# A nanobody against a fungal TUDOR domain protein

The surface covered by this nanobody was a patch of β-strands and adjoining loops, with hydrophobic side chains flanked by charged ones. It belonged to the hypervirulence associated protein TUDOR domain-containing protein from Botryosphaeriaceae. All structures and binding outcomes here were computed, and none was measured.

Target sequence: MANPGGDSAARLTRHSNPRLPAQEFAVGDRVQIKSEPQTQTYEITDAYINKGERVWMYSLKGEGEDEARLVEEGELKR

Starting nanobody: QVQLVESGGGLVQAGASLRLSCAASGSISFDGISYMGWYRQAPGKQRELVAAIDVKKGSTNYADSVKGRFTISRDRAKNMVYLQMNSLKPEDTAVYYCNFLVIEGGEVDSSWGQGTQVTVSS

Folding the sequences together gives this model.
Amino acid sequence: MANPGGDSAARLTRHSNPRLPAQEFAVGDRVQIKSEPQTQTYEITDAYINKGERVWMYSLKGEGEDEARLVEEGELKR
Amino acid sequence: QVQLVESGGGLVQAGASLRLSCAASGSISFDGISYMGWYRQAPGKQRELVAAIDVKKGSTNYADSVKGRFTISRDRAKNMVYLQMNSLKPEDTAVYYCNFLVIEGGEVDSSWGQGTQVTVSS
């Protein structure tokens, strides 16, 4: 058990995590972007938590594309 | 806390050009920013990406609807990002938002501006 007298450390560590959303996709998953009119698929190469927006974001790699593409979880589907 | 302010919007006729500017204030420099983007939202539609820069690579991404007409750029010395909008069409009418993303240690922090209205009449 972490420091029982450490209200600032132990208790905050146990309580500071409950508000983070669960990560739906993992690095290596193939996904599609919901708003695109064509059925292009992408590989997830990185995942980042946006704590301020309380949403996961993912870097995507398409076939032959290496562009600035970082998308919110809600924009993706399997 | 980073605060973003867009400017340069307005009412123009189809075929005209506008240059949008986004100024970042606060403690963040362009060297700490990972992605810069312009998004737009028309009434009753979802917000869509217009253009983005990967700051470290210098690569850009554009929505198909604006390729060849719009150019995103930055001025590192002034902490500014721009959207040059040429050959404007009525369908470009929207509120345009600037967005910065900072990525550190598996986390991303985003900042959004309040938006600037662009209206293109036929």

Residues were numbered sequentially along each chain, not by an antibody scheme. In the starting model, the binder's CDR3 loop ran beside target residues Y48 to K51, while CDR1 and CDR2 met the target stretch from D66 to L70. Each variant carried one binder substitution and was compared with the working design, the best sequence up to that point.

## CDR2 beside the acidic loop

N61M, in CDR2, was predicted to be deleterious. The asparagine had rested against target E67 and A68, whereas the methionine variant could not be placed on the target with confidence. A small polar amide may have suited this acidic loop better than a long hydrophobic chain. The starting sequence remained the working design.

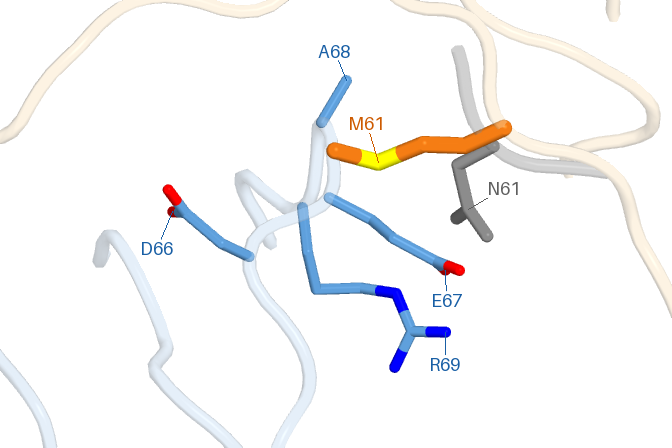
N61M overlaid on the earlier pose, with the old side chain in gray, the new one in orange, and target D66, E67, A68 and R69 in blue. These views use one predicted model apiece and draw its polar contacts as dashes; the text counts only contacts that most of the models share.

## CDR3 along the target strand

In CDR3, E104R was predicted to be beneficial and entered the working design. Neither glutamate nor arginine made a lasting contact with the target, and binder N61 lost its packing against target A68, so the contacts did not explain the gain. The charge reversal might have acted at a distance, since the target carried many acidic residues.

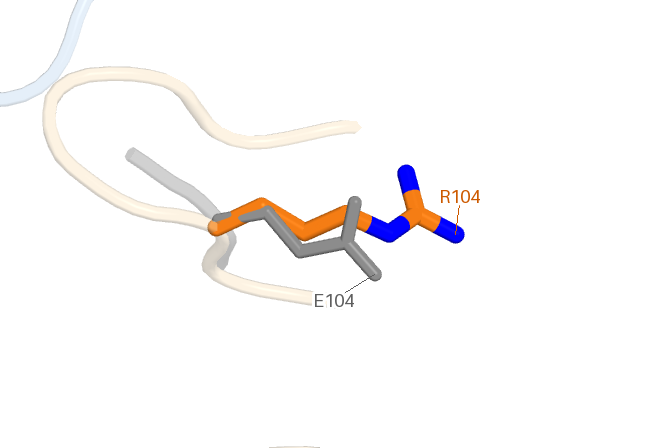
E104R, with no target residue near enough to be drawn.

The prediction for V108E was strongly deleterious. This CDR3 valine had nestled among target Y48, N50 and M57 while its backbone hydrogen-bonded to that of target I49. With glutamate, no reliable pose emerged. Burying a carboxylate costs it its bound water, and this largely nonpolar site probably offered little in return.

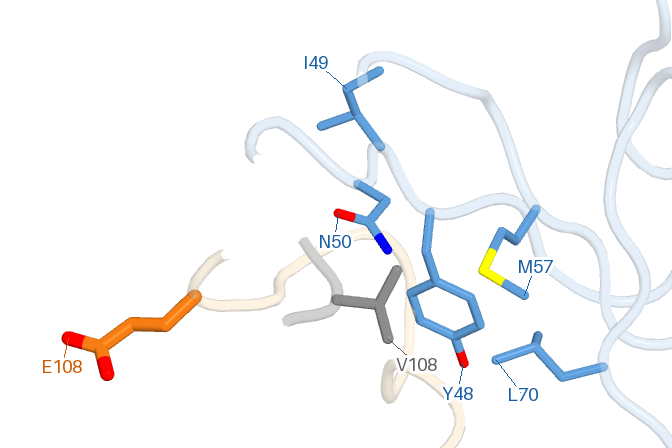
V108E overlaid on the earlier pose, among target Y48, I49, N50, M57 and L70.

G105R, also in CDR3, was predicted to be deleterious. Glycine had only grazed target Y48; arginine found no stable partner, and binder Y35 lost contact with target L70. Glycine allows backbone angles that other residues disfavor, so the loop may have needed that freedom.

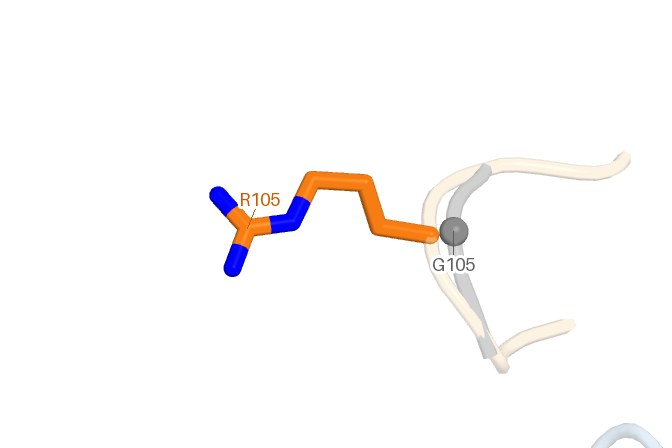
G105R, with no target residue within drawing distance.

## Around target D66 to L70

S59M, in the binder's CDR2, was predicted to be deleterious. Serine had made no consistent contact, while methionine lay against target D66 and E67. The added packing perhaps counted for little because it set a hydrophobic chain against charged residues.

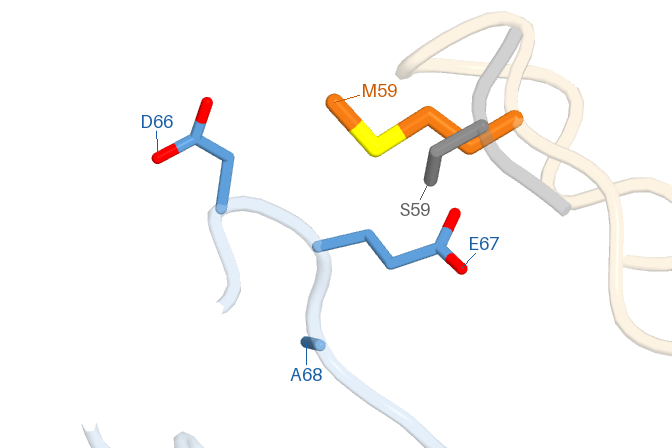
Binder S59M beside target D66, E67 and A68.

A deleterious effect was predicted for L101A in CDR3. Leucine had packed against target L70, which alanine scarcely reached. Elsewhere, binder L49 gained contact with target R69, binder D64 moved away from the like-charged target E36, and binder W112 lost a hydrogen bond to target E53. Amid these shifts, the lost packing between two leucines was a plausible cause.

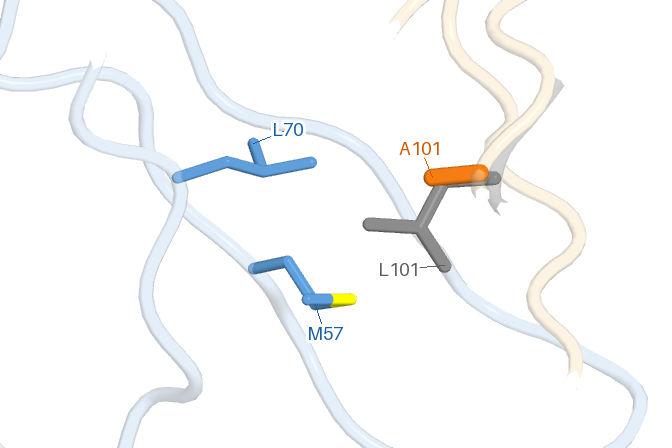
L101A with target M57 and L70.

Back in CDR2, S59R was predicted to be deleterious. Where serine had lacked a steady partner, arginine packed against target D66 and hydrogen-bonded to its backbone. A positive residue beside an acidic loop looked reasonable, and these new contacts did not account for the result.

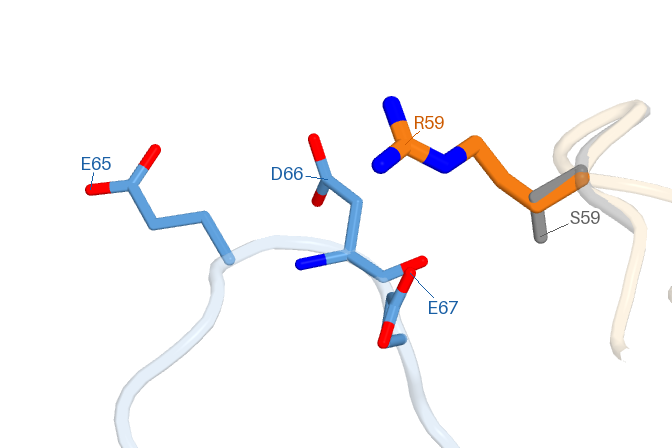
Binder S59R near target E65, D66 and E67, with the earlier binder overlaid on the new pose.

## CDR3 across target A47 to N50

G106E was predicted to be beneficial, and it joined E104R in the working design. Both glycine and glutamate made a backbone hydrogen bond to the backbone of target I49, so no new contact explained the improvement. One possibility was that a residue less flexible than glycine helped hold this part of CDR3 in shape for strand pairing.

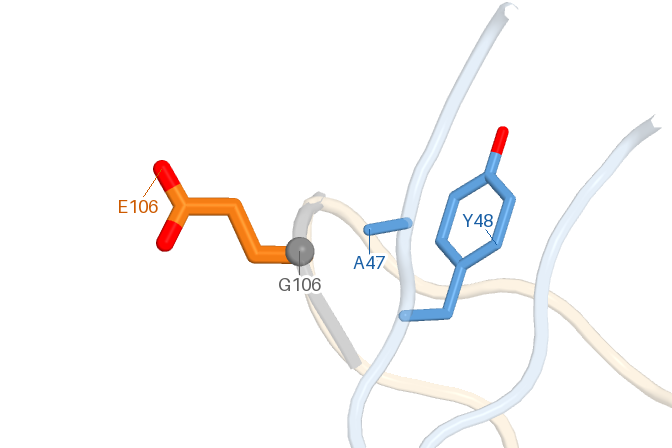
G106E beside target A47 and Y48.

Farther along CDR3, S110N was predicted to be strongly deleterious. Asparagine hydrogen-bonded to target N50, as serine had. New contacts also appeared between binder Q46 and target G74, and between binder D64 and target E36. These suggested that the larger side chain might have changed how the nanobody sat.

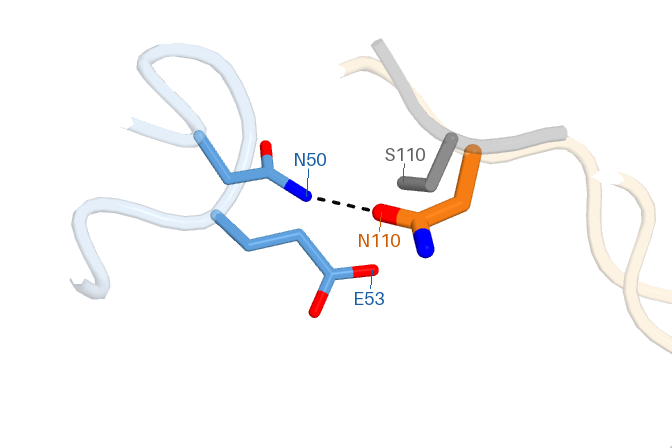
S110N with target N50 and E53.

The CDR3 substitution I103V was predicted to be deleterious. Isoleucine had spanned target Y48 and L70, but valine, one carbon smaller, kept only Y48. The position seemed to need enough reach to join both hydrophobic side chains.

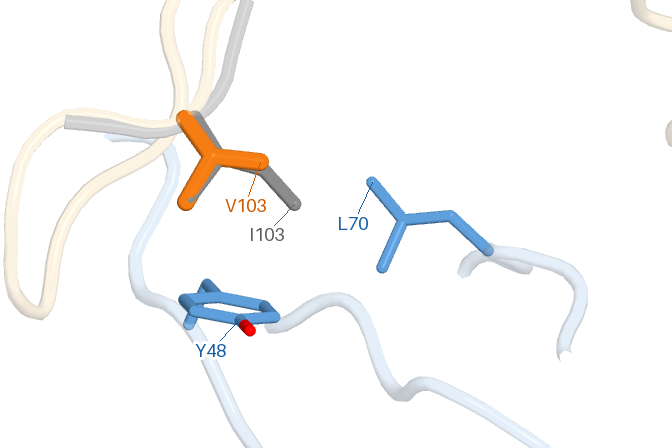
I103V with target Y48 and L70.

## CDR2 near target A68

For binder S59A, the predicted effect was deleterious. In the working design, serine now brushed target A68, and alanine made similarly faint contact with target D66 and A68. So small a difference explained little, although the serine hydroxyl may have mattered to the shape or hydration of CDR2.

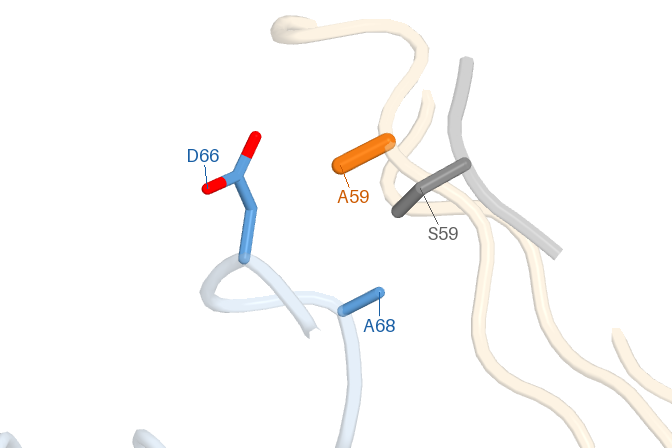
Binder S59A near target D66 and A68.

I53K, in the same loop, was predicted to be strongly deleterious. Isoleucine had only skimmed target A68, and lysine held no steady contact. Because so little direct contact was lost, the damage may have been internal, with a charge replacing a hydrophobic residue that supported CDR2.

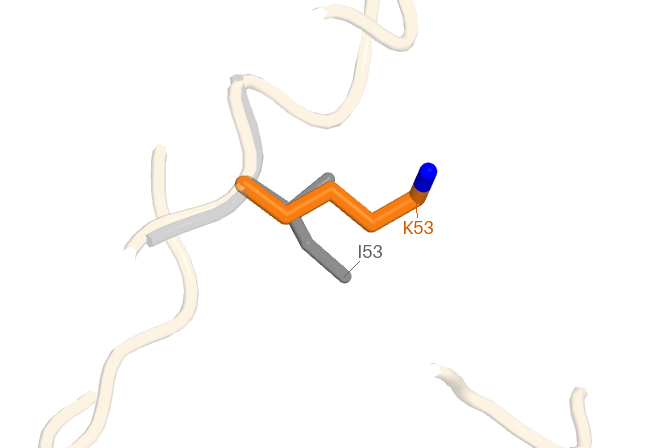
I53K with the earlier binder overlaid on the new pose and no target residue close enough to show.

## The hydrophobic patch around target L70

V108L, in CDR3, was predicted to be strongly deleterious. Like valine in the working design, leucine contacted target Y48, N50, M57 and L70 and kept the backbone bond to target I49. Elsewhere, binder Y39 gained a hydrogen bond to the target L70 backbone, and binder D64 gained packing with target E36 and a salt bridge to target R69. No lost contact explained the drop. Taken with V108E, it suggested that the site favored valine's compact, β-branched shape as well as its hydrophobicity.

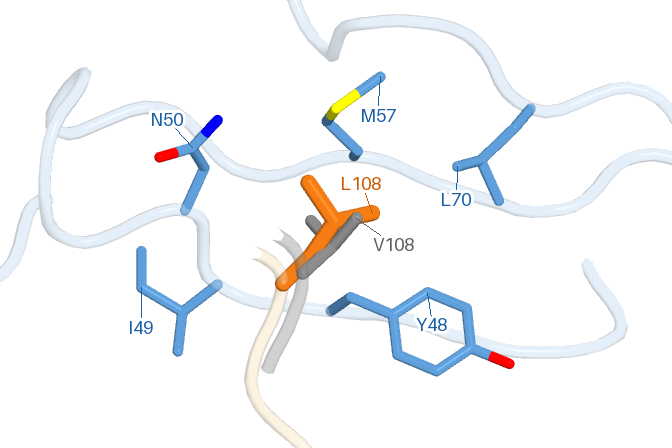
V108L among target Y48, I49, N50, M57 and L70.

In CDR1, a strongly deleterious effect was predicted for Y35V. The tyrosine had lain across target A68, R69 and L70, and with valine the complex could not be modelled confidently. A short branched chain probably could not replace the broad face of the ring.

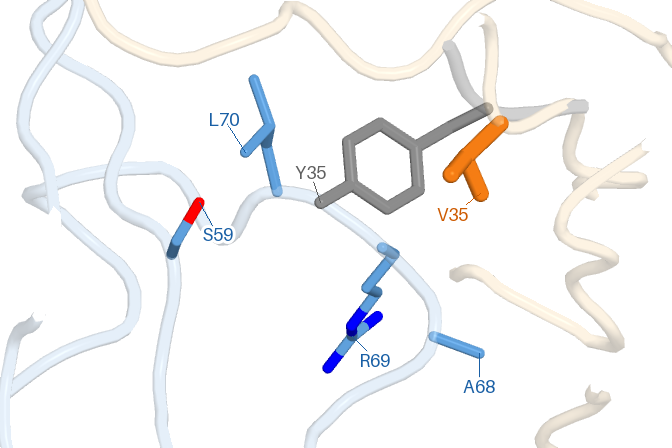
Y35V overlaid on the earlier pose, with target S59, A68, R69 and L70.

## The charged edges

D54L, in CDR2, was predicted to be strongly deleterious. Aspartate had sat against target A68, whereas leucine met target E67 instead. Removing a negative charge near an acidic loop might have seemed helpful, but the hydrophobic replacement lay against a glutamate and may also have disturbed the CDR2 turn.

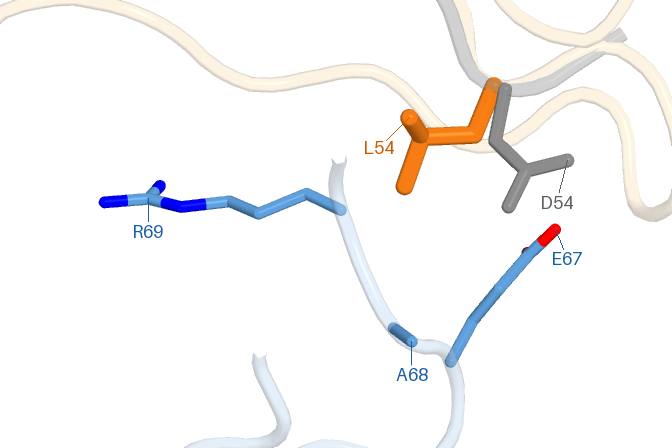
D54L near target E67, A68 and R69, with the earlier binder overlaid on the new pose.

Shortening a CDR3 side chain through E107D was predicted to be deleterious. Glutamate had formed a salt bridge with target K51 and packed against target I49 and K51; aspartate kept only the salt bridge. Binder Y39 gained a hydrogen bond to the target L70 backbone and binder D64 met target E36, but these apparently did not make up for the packing that glutamate's extra methylene allowed.

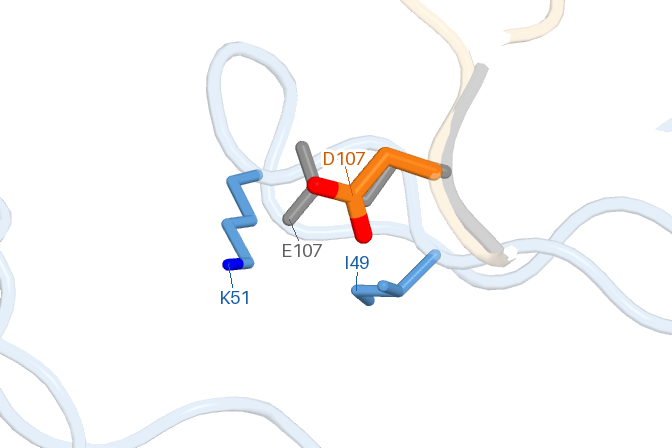
E107D with target I49 and K51.

S59G, in the binder's CDR2, was predicted to be deleterious. Serine's light touch on target A68 disappeared, and glycine made no stable contact. Larger and smaller replacements alike had now fallen short, which hinted that a small polar residue suited this position for reasons beyond direct contact.

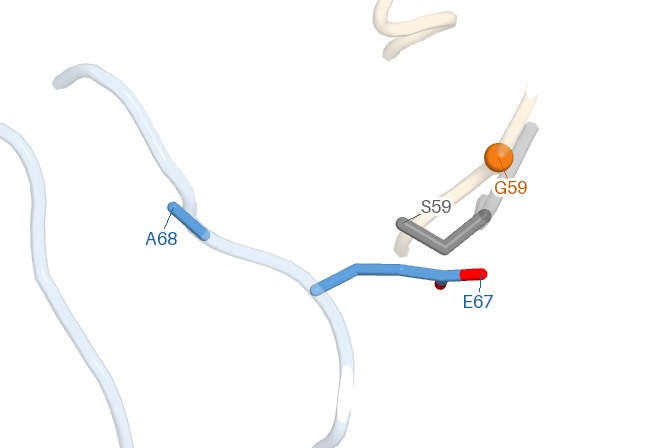
Binder S59G near target E67 and A68.

## Beside target N50 and L70

The prediction for S110Q in CDR3 was strongly deleterious. Glutamine preserved the hydrogen bond that serine had made to target N50 and added packing against target M57. As with asparagine, keeping the bond was not enough, perhaps because only a small side chain could make it without displacing its neighbors.

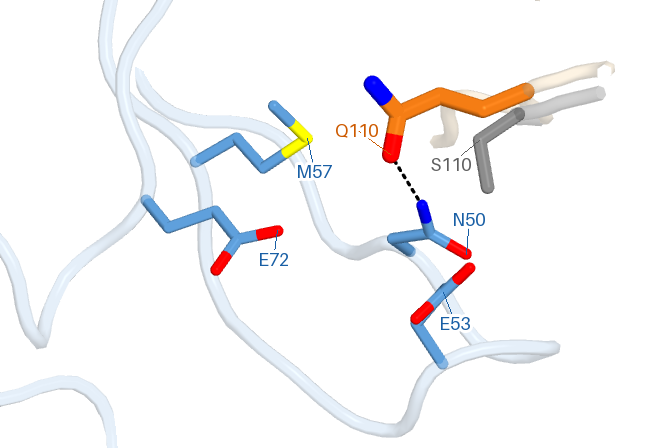
S110Q with target N50, E53, M57 and E72.

Y35Q, in CDR1, was predicted to be strongly deleterious. Glutamine hydrogen-bonded to the backbone of target L70 but gave up tyrosine's packing across target A68, R69 and L70. Neither this polar residue nor hydrophobic valine had stood in for tyrosine, which pointed to the aromatic ring as the likely requirement.

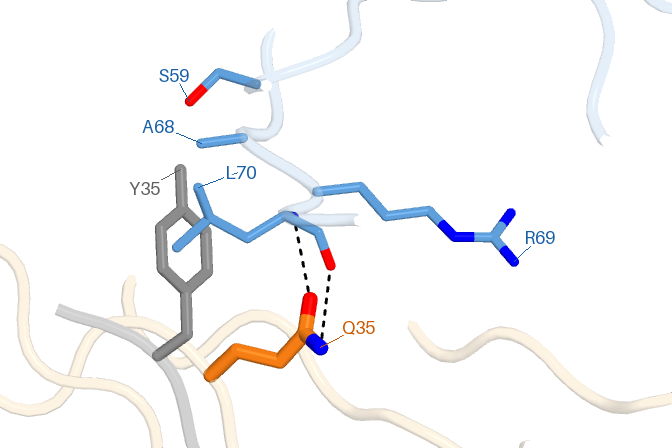
Y35Q with target S59, A68, R69 and L70.

## The interface as a whole

The best design carried E104R and G106E. It was predicted to be far better than the starting nanobody, although its interface was modelled with only moderate confidence.

Final nanobody: QVQLVESGGGLVQAGASLRLSCAASGSISFDGISYMGWYRQAPGKQRELVAAIDVKKGSTNYADSVKGRFTISRDRAKNMVYLQMNSLKPEDTAVYYCNFLVIRGEEVDSSWGQGTQVTVSS

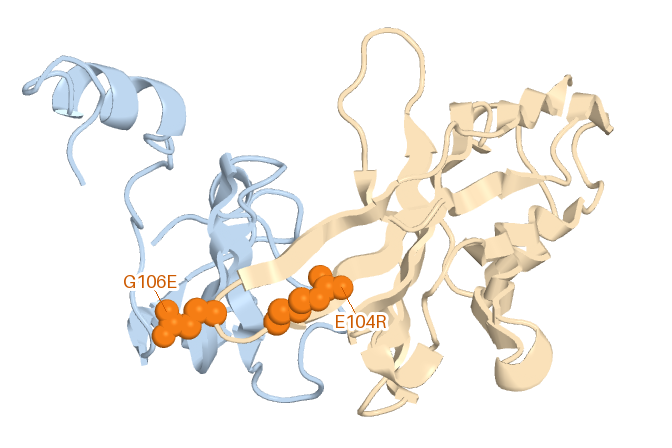
The final complex, with the target in pale blue, the binder in pale orange, and the side chains from E104R and G106E as orange spheres.

The predictions favored a CDR3 that paired with the backbone of target I49 through binder positions 106 and 108. Around that pairing they favored closely fitted hydrophobic side chains: valine at 108 among target Y48, N50, M57 and L70, isoleucine at 103 spanning target Y48 and L70, and leucine at 101 against target L70. In CDR1, they favored tyrosine at 35 across target A68 to L70.

Among the binder's polar positions, they favored glutamate at 107, long enough both to pack and to pair with target K51, and a small serine at 110 for target N50. Arginine at 104 and glutamate at 106 were preferred without new side-chain contacts, and glycine was preferred to arginine at 105. CDR2 fared best with I53, D54, S59 and N61 retained; its K57 formed a salt bridge with target D66 but was never varied.

The predictions disfavored a charge at binder positions 53 or 108, extra bulk at 108 or 110, smaller side chains at 35, 101, 103 or 107, and hydrophobic replacements facing the target's acidic loop. On this surface, they favored preserving the fit of side chains over simply adding contacts.